# Mutations in a nanobody designed against a DUF6471 domain-containing protein

The target is a DUF6471 domain-containing protein from Alphaproteobacteria.

Target sequence: MPERTDWEEKAKGILRSEMARHSVTYAQLVEKLAKKGIEDNERNLRNKVSRGKFTAGFLLQCLSALGCTSLQLE

Starting nanobody, numbered sequentially along the chain: QVQLQESGGGLVQAGGSLRLSCAASGSIDSNYAMGWYRQAPGKEREQVAGIFSGDYTFYADSVKGRFTISRDNDTVYLQMNSLKPEDTAVYYCAAINEDTEAEPFEYDYWGQGTQVTVSS

Predicted structure:
Amino acid sequence: MPERTDWEEKAKGILRSEMARHSVTYAQLVEKLAKKGIEDNERNLRNKVSRGKFTAGFLLQCLSALGCTSLQLE
Amino acid sequence: QVQLQESGGGLVQAGGSLRLSCAASGSIDSNYAMGWYRQAPGKEREQVAGIFSGDYTFYADSVKGRFTISRDNDTVYLQMNSLKPEDTAVYYCAAINEDTEAEPFEYDYWGQGTQVTVSS
């Protein structure tokens, strides 16, 4: 069975593309999230992003931590 | 195990267009992110555009609105419109298997590059 739906693939792609645009590693994203009072660890972050099964709230926290001000869906 | 070959580069006048193609040989599937990088002489290689999981696309600010990345099976394209002299560079295709936990900008496979020269 597919591990991810098309929407989960899109969510994964959105976050990874924004990390790439800002040249931010998973370790650096953990640090950025911590500065916003959001605790995670590098292993969990890598796993959540890789699977694409994170919540919309988590996605927004990550995008905000990356300094993303807009999102192109299409 | 993945081999990438760019094509479509060349000499073009400012304001013109080029379409780059990157053909993949080997085992490429929908789990790969693919992208285009460029490097001008004496400058660092920079990512120009990428296409990630779910066909989500990314563009560097310097090319947004002028370049379009697209993918058809094992081939990725970069349509470059309204070209400027500062777009002159060697353009590289790159790919990474997104089923790994690698960083999204640490591509494993690279093409040999195709020269794009934009004259004024």
């Amino acid at each position: 069975m597919p591990e991810r739906t098309d929407w989960e693939e899109k969510a994964k792609g959105i976050l990874r593309s924004e990390m790439a645009r800002h040249s931010v590693t998973y370790a650096q994203l953990v640090e950025k999230l911590a500065k916003k009072g959001i605790e995670d660890n590098e292993r969990n972050l890598r796993n959540k992003v890789s699977r694409g099964k994170f919540t919309a709230g988590f996605l927004l926290q990550c995008l905000s931590a990356l300094g993303c001000t807009s999102l192109q869906l299409e | 195990q993945v081999q990438l070959q760019e094509s479509g580069g060349g000499l073009v006048q400012a304001g013109g267009s080029l379409r780059l193609s990157c053909a993949a040989s080997g085992s490429i599937d929908s789990n790969y992110a693919m992208g285009w990088y460029r490097q001008a002489p004496g400058k660092e290689r920079e990512q120009v555009a990428g296409i990630f999981s779910g066909d989500y696309t990314f563009y560097a600010d310097s090319v947004k609105g002028r370049f379009t990345i697209s993918r058809d099976n094992d081939t990725v394209y970069l349509q470059m419109n309204s070209l400027k002299p500062e777009d002159t560079a060697v353009y590289y295709c790159a790919a990474i298997n997104e089923d790994t936990e690698a960083e999204p900008f640490e591509y494993d496979y690279w093409g040999q590059g195709t020269q794009v020269t934009v004259s004024s």

All structures and binding effects described here, however plausible, are computed rather than measured.

## Ser53 to Lys

Mutating the binder's Ser53 to Lys, in CDR2, weakens predicted binding. The serine hydrogen-bonds to target Glu9 and rests against Glu9 and Lys12. The variant cannot be placed reliably, so the lysine's contacts are unknown. The starting nanobody remains the working design.

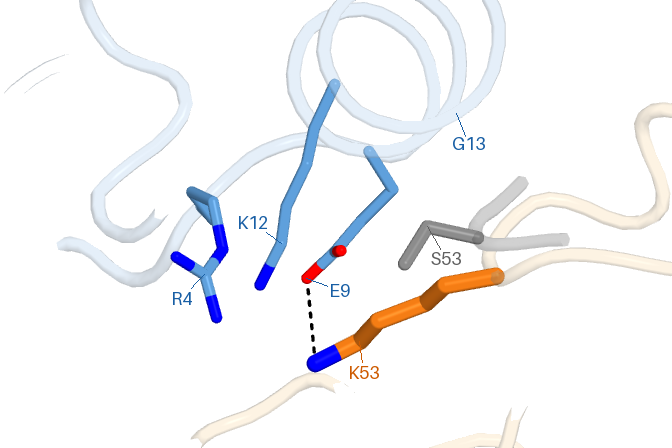
Ser53 (gray) to Lys (orange), with target Arg4, Glu9, Lys12 and Gly13 in blue. Only one of the repeated predictions is pictured each time, with dashes for its possible hydrogen bonds; the text counts only contacts that most of the models share.

## Tyr56 to Met

Tyr56 to Met, in CDR2, is expected to enhance affinity and enters the working design. The tyrosine lies against target Gly13, Ile14 and Ser17 and hydrogen-bonds to the Gln72 backbone. Methionine keeps the target's Gly13 and Ile14 but exchanges the others for Lys10 and Leu73, suggesting that a flexible nonpolar chain fits this patch better. Elsewhere, binder Asp99 gains a salt bridge to target Lys12, while binder Phe52 loses some packing.

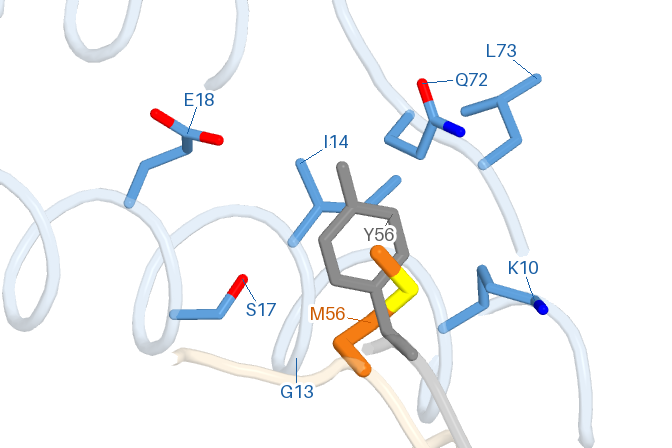
Tyr56 to Met, with target Lys10, Gly13, Ile14, Ser17, Gln72 and Leu73.

## Gly54 to Ala

Predicted binding is weaker with Gly54 to Ala, in CDR2. Glycine only grazes target Glu9 and Lys10, whereas alanine presses against both. Binder Ser53 loses its hydrogen bonds to target Glu9, so the added methyl group may crowd the loop.

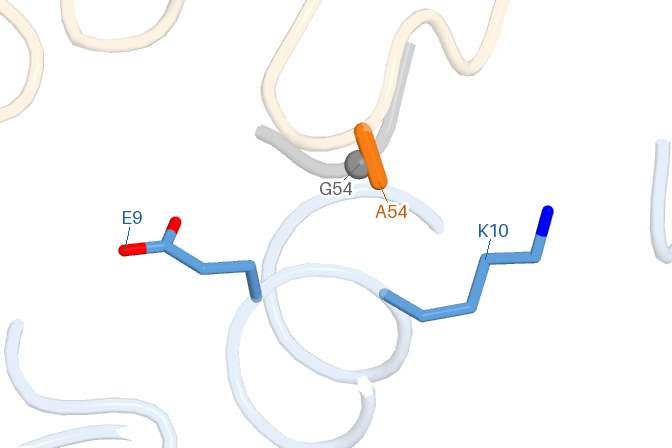
Gly54 to Ala, beside target Glu9 and Lys10.

## Thr57 to Gly

Changing Thr57 to Gly, in CDR2, is expected to reduce affinity. A marginal contact with target Ser17 disappears, as do the hydrogen bonds from binder Ser53 to target Glu9. Glycine's backbone freedom may loosen the segment that positions that serine.

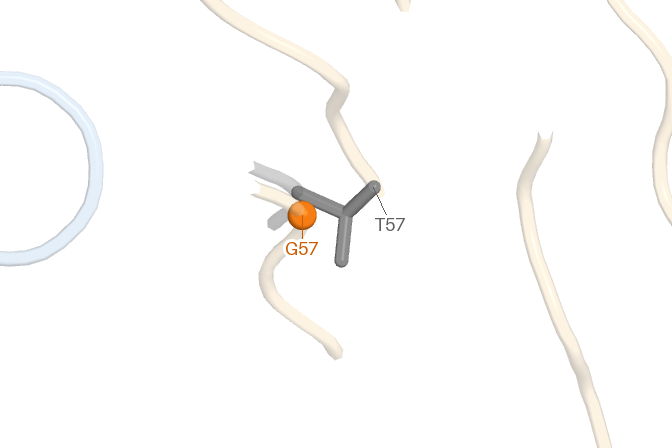
Thr57 to Gly, with no target residue near enough to draw.

## Phe105 to Met

Phe105 to Met, in CDR3, strengthens predicted binding and is carried forward. The ring sits on the target loop at Ser23, Val24 and Thr25, while methionine meets Ala20 in the adjoining helix. This shift alone does not explain the gain.

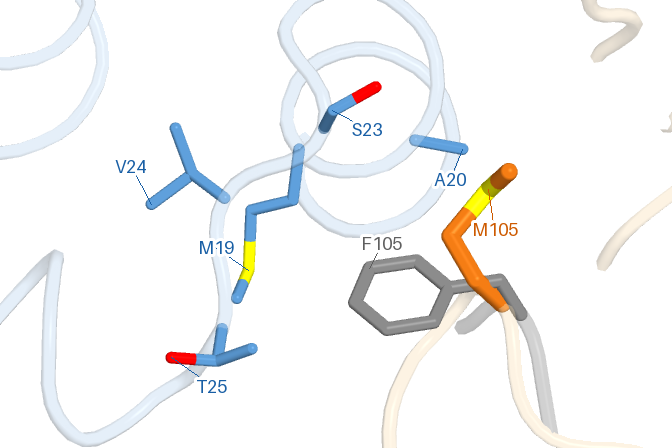
Phe105 to Met, with target Ala20, Ser23, Val24 and Thr25.

## Ser53 to Val

With Ser53 to Val, predicted binding is much weaker. Valine still touches target Lys12, but the hydrogen bonds to the side chain and backbone of target Glu9 are gone. The missing hydroxyl probably accounts for part of the loss.

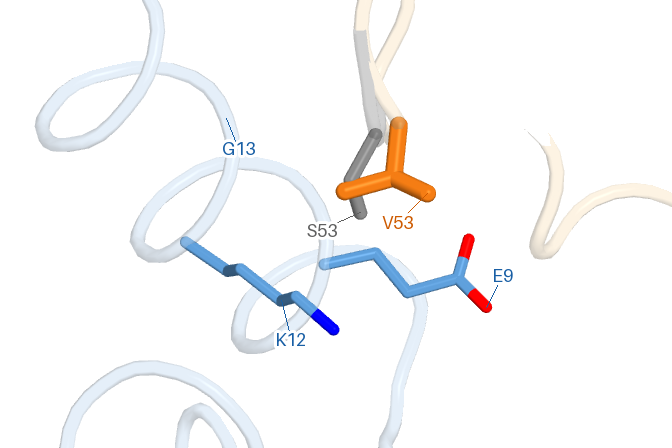
Ser53 to Val, near target Glu9, Lys12 and Gly13.

## Met56 to Tyr

Reverting Met56 to Tyr weakens predicted binding, so methionine stays. Tyrosine retains target Gly13 and Ile14 and hydrogen-bonds to the Leu73 backbone, but gives up packing against Lys10, Leu73 and Glu74. Methionine's broader fit appears to outweigh that hydrogen bond.

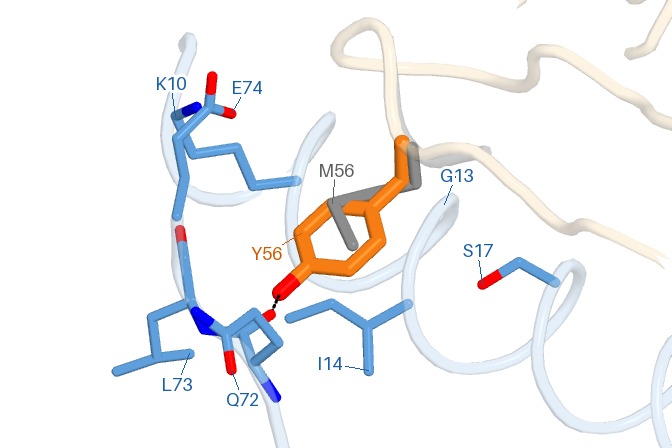
Met56 to Tyr, with target Lys10, Gly13, Ile14, Leu73 and Glu74.

## Tyr59 to Gln

Tyr59 to Gln, in CDR2, is expected to enhance affinity, and this variant becomes the working design. Neither residue touches the target consistently, so the contacts offer no explanation.

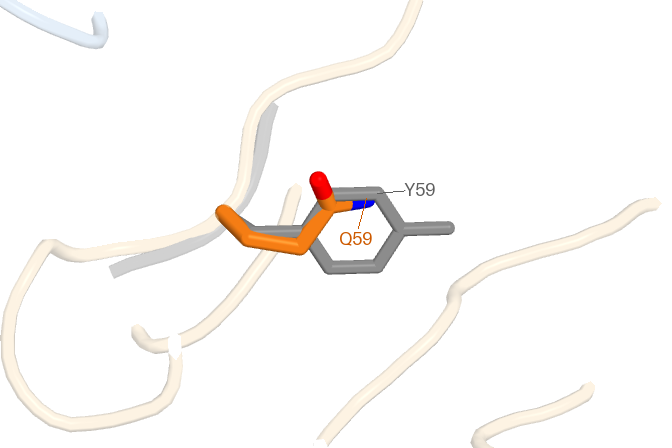
Tyr59 to Gln, with no target residue within drawing range.

## Glu103 to Val

Predicted binding is far weaker after mutating Glu103 to Val, in CDR3. Glutamate forms a salt bridge with target Arg46, lies against Thr25 and Tyr26, and hydrogen-bonds to the Tyr26 backbone. Valine makes no lasting contact and the binder shifts on the target, which suggests that the carboxylate anchors the loop.

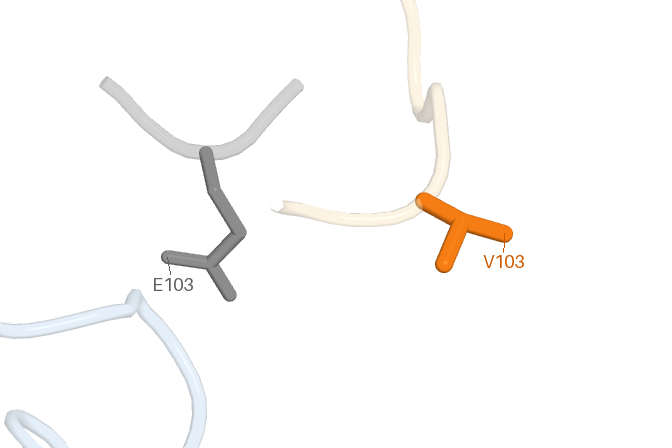
Glu103 to Val, with the old binder superimposed on the new pose.

## Ser53 to Leu

Ser53 to Leu is expected to reduce affinity. Leucine rests against target Glu9 and Lys12 but lacks serine's hydrogen bonds, for which packing seems a poor substitute. Its contact with target Glu9 may explain why it costs less than valine.

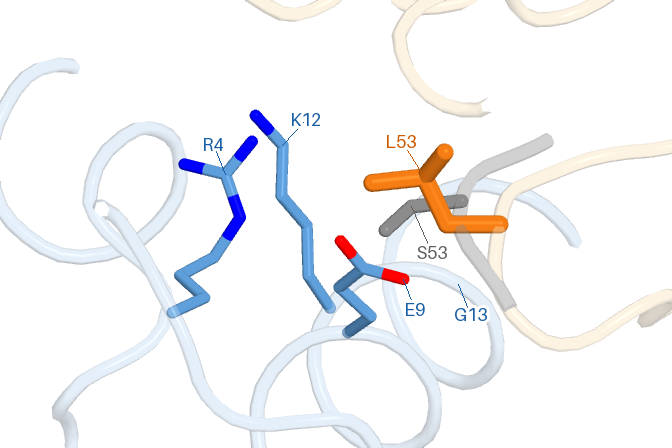
Ser53 to Leu, with target Arg4, Glu9, Lys12 and Gly13.

## Pro104 to Glu

Pro104 to Glu, in CDR3, makes predicted binding much weaker. Proline nestles against Arg16, Met19 and Ala20 on the target helix, whereas glutamate merely brushes target Thr25. Binder Glu101 also loses its hydrogen bond to target Asn47. The ring probably supplies both a compact nonpolar surface and a restraint on loop shape.

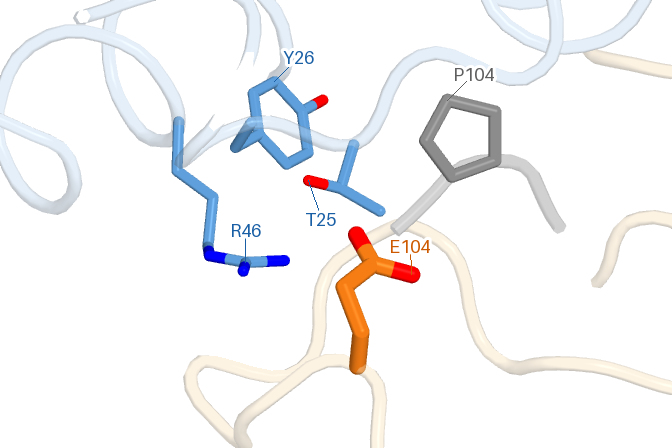
Pro104 to Glu, with the old binder overlaid on the new pose near target Thr25, Tyr26 and Arg46.

## Glu103 to His

Mutating Glu103 to His is expected to reduce affinity sharply. Histidine only skims target Arg46, without the salt bridge or the hydrogen bond to Tyr26. Binder Glu98, Glu101 and Ala102 lose hydrogen bonds too. Polarity without negative charge appears insufficient here.

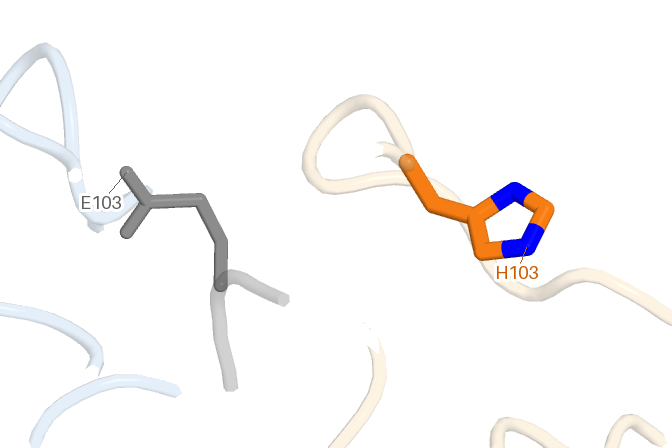
Glu103 to His, with the old binder aligned to the new pose.

## Asp99 to Trp

The CDR3 variant Asp99 to Trp has far weaker predicted binding. Aspartate forms salt bridges with target Arg4 and Lys12, despite the like charge of nearby Glu3. Tryptophan only rests against target Arg4, and its bulk seems unable to replace the charge pairing.

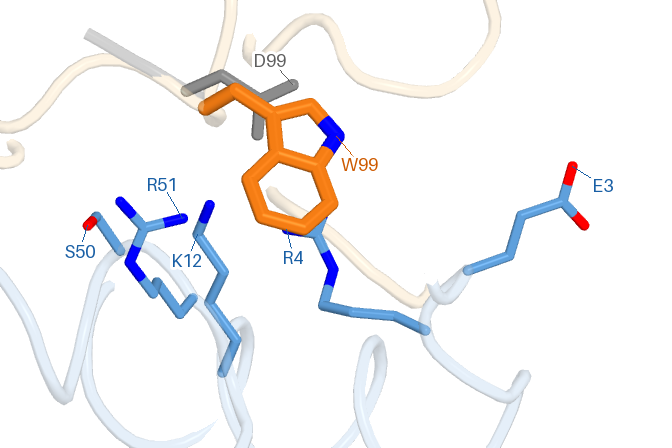
Asp99 to Trp, with target Glu3, Arg4 and Lys12.

## Glu103 to Ile

Glu103 to Ile greatly weakens predicted binding. Isoleucine holds none of glutamate's contacts with target Thr25, Tyr26 and Arg46, and binder Glu101 loses its backbone hydrogen bond to that arginine. As with valine, the absent carboxylate is the likely cause.

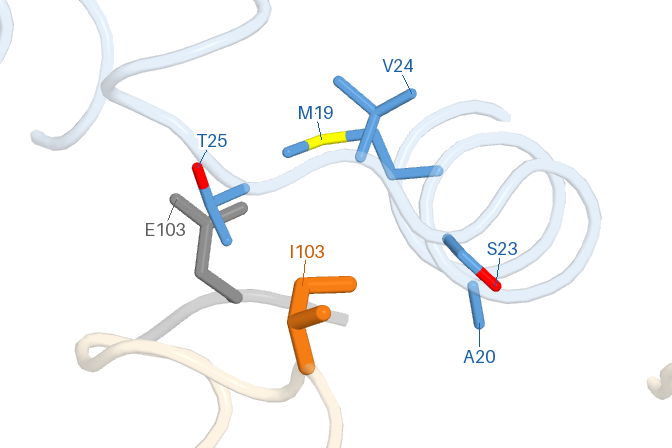
Glu103 to Ile, with the old binder overlaid on the new pose near target Met19, Ala20, Ser23, Val24 and Thr25.

## Glu101 to Tyr

Predicted binding is weaker for Glu101 to Tyr, in CDR3. Tyrosine preserves the backbone hydrogen bond to target Arg46 and the packing against Arg46 and Ser50, but drops the hydrogen bond and packing with Asn47. Binder Asp99 also loses its salt bridge to target Lys12. The surviving contacts may limit the damage.

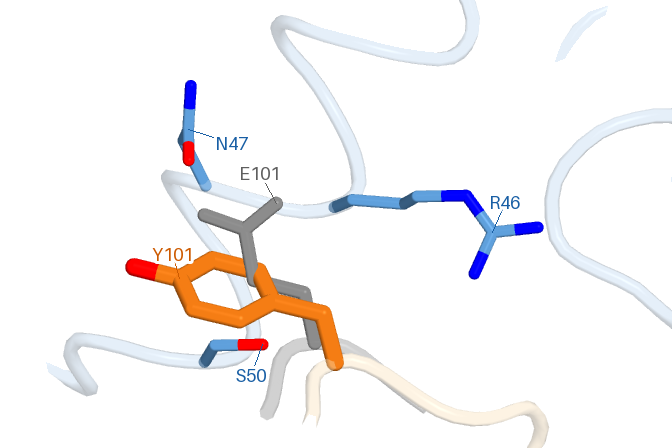
Glu101 to Tyr, beside target Arg46, Asn47 and Ser50.

## Ala102 to Ile

Ala102 to Ile, in CDR3, is expected to reduce affinity greatly. Alanine's backbone hydrogen-bonds to target Arg16, while isoleucine makes no stable contact. Binder Glu98 also loses its backbone hydrogen bond to target Lys12. The larger, branched side chain may keep the loop from seating.

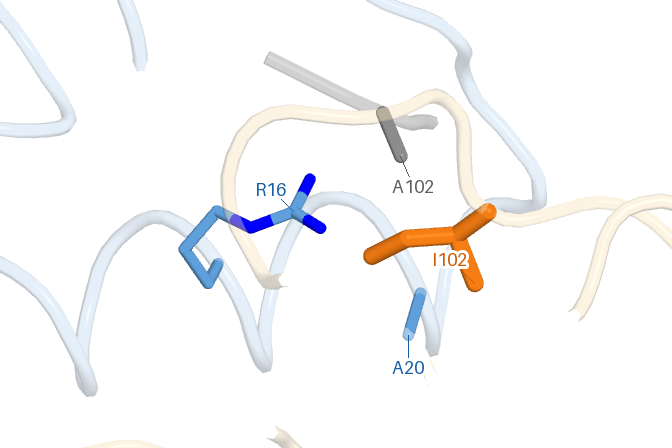
Ala102 to Ile, with the old binder superimposed on the new pose near target Arg16 and Ala20.

## Ala102 to Gly

Changing Ala102 to Gly gives weaker predicted binding. The backbone hydrogen bond to target Arg16 persists, but binder Met105 loses contact with target Ala20. Alanine may be small enough to fit while holding the loop more firmly than glycine.

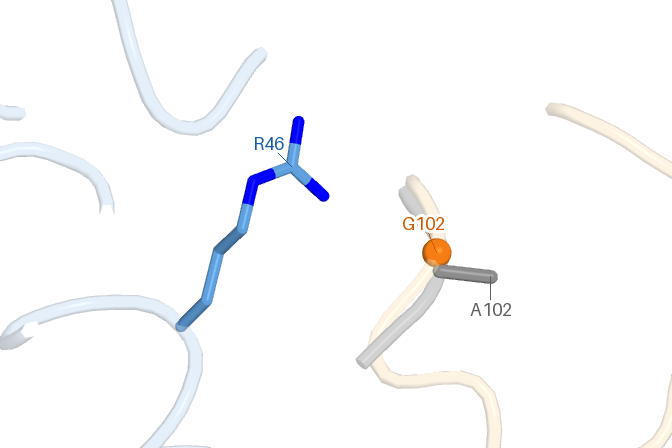
Ala102 to Gly, with target Arg46.

## Glu103 to Asp

Predicted binding is stronger with Glu103 to Asp, which joins the working design. Aspartate keeps the salt bridge to target Arg46, the hydrogen bond to the Tyr26 backbone and the contact with Thr25, though it no longer packs against Tyr26. The shorter chain also escapes the like charge of target Glu42, so reduced repulsion may explain the gain. Binder Phe52 regains contact with target Arg16, while binder Glu98 loses its backbone hydrogen bond to target Lys12.

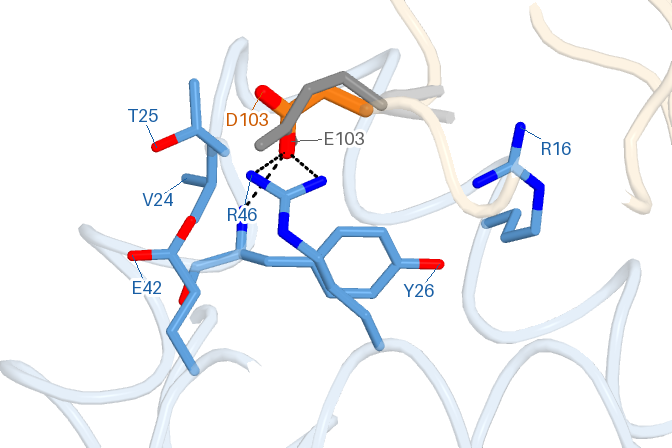
Glu103 to Asp, with target Thr25, Tyr26, Glu42 and Arg46.

## The resulting design and what the predictions favor

The best design combines Tyr56 to Met, Tyr59 to Gln, Glu103 to Asp and Phe105 to Met. Its interface is modelled with confidence, and its predicted binding is far stronger than that of the starting nanobody.

Final sequence: QVQLQESGGGLVQAGGSLRLSCAASGSIDSNYAMGWYRQAPGKEREQVAGIFSGDMTFQADSVKGRFTISRDNDTVYLQMNSLKPEDTAVYYCAAINEDTEADPMEYDYWGQGTQVTVSS

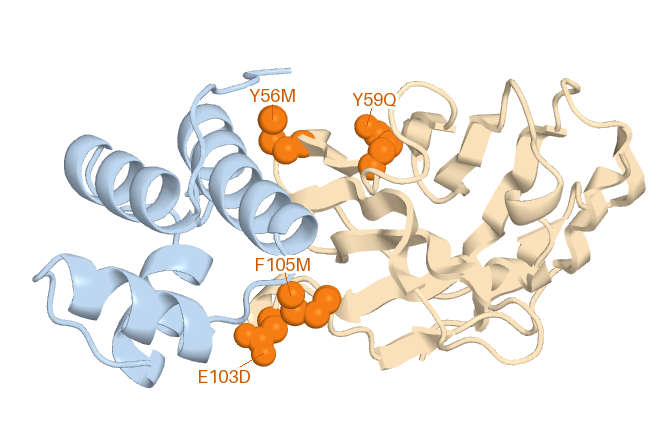
The final complex, with the target pale blue, the binder pale orange and the mutated side chains as orange spheres.

The predictions favor an acidic CDR3 facing the target's basic residues. Binder position 103 needs a carboxylate, preferably aspartate, for target Arg46 and the Tyr26 backbone. Binder Asp99 pairs with target Arg4, and binder Glu101 hydrogen-bonds to target Asn47. Binder Glu98 pairs with target Arg16, although no variant tests it. The loop also favors a small alanine at 102, proline at 104 against the target helix, and methionine over phenylalanine at 105.

In CDR2, the predictions favor serine at 53 for hydrogen bonding to target Glu9, supported by Gly54 and Thr57 in the binder. Methionine at 56 suits the patch around target Ile14 and Leu73, and glutamine outperforms tyrosine at 59 for no evident reason.

The binder changes to avoid, on these predictions, are removing the negative charge at 99, 101 or 103, replacing Ser53 or Pro104, adding bulk at 54 or 102, and introducing glycine at 57 or 102.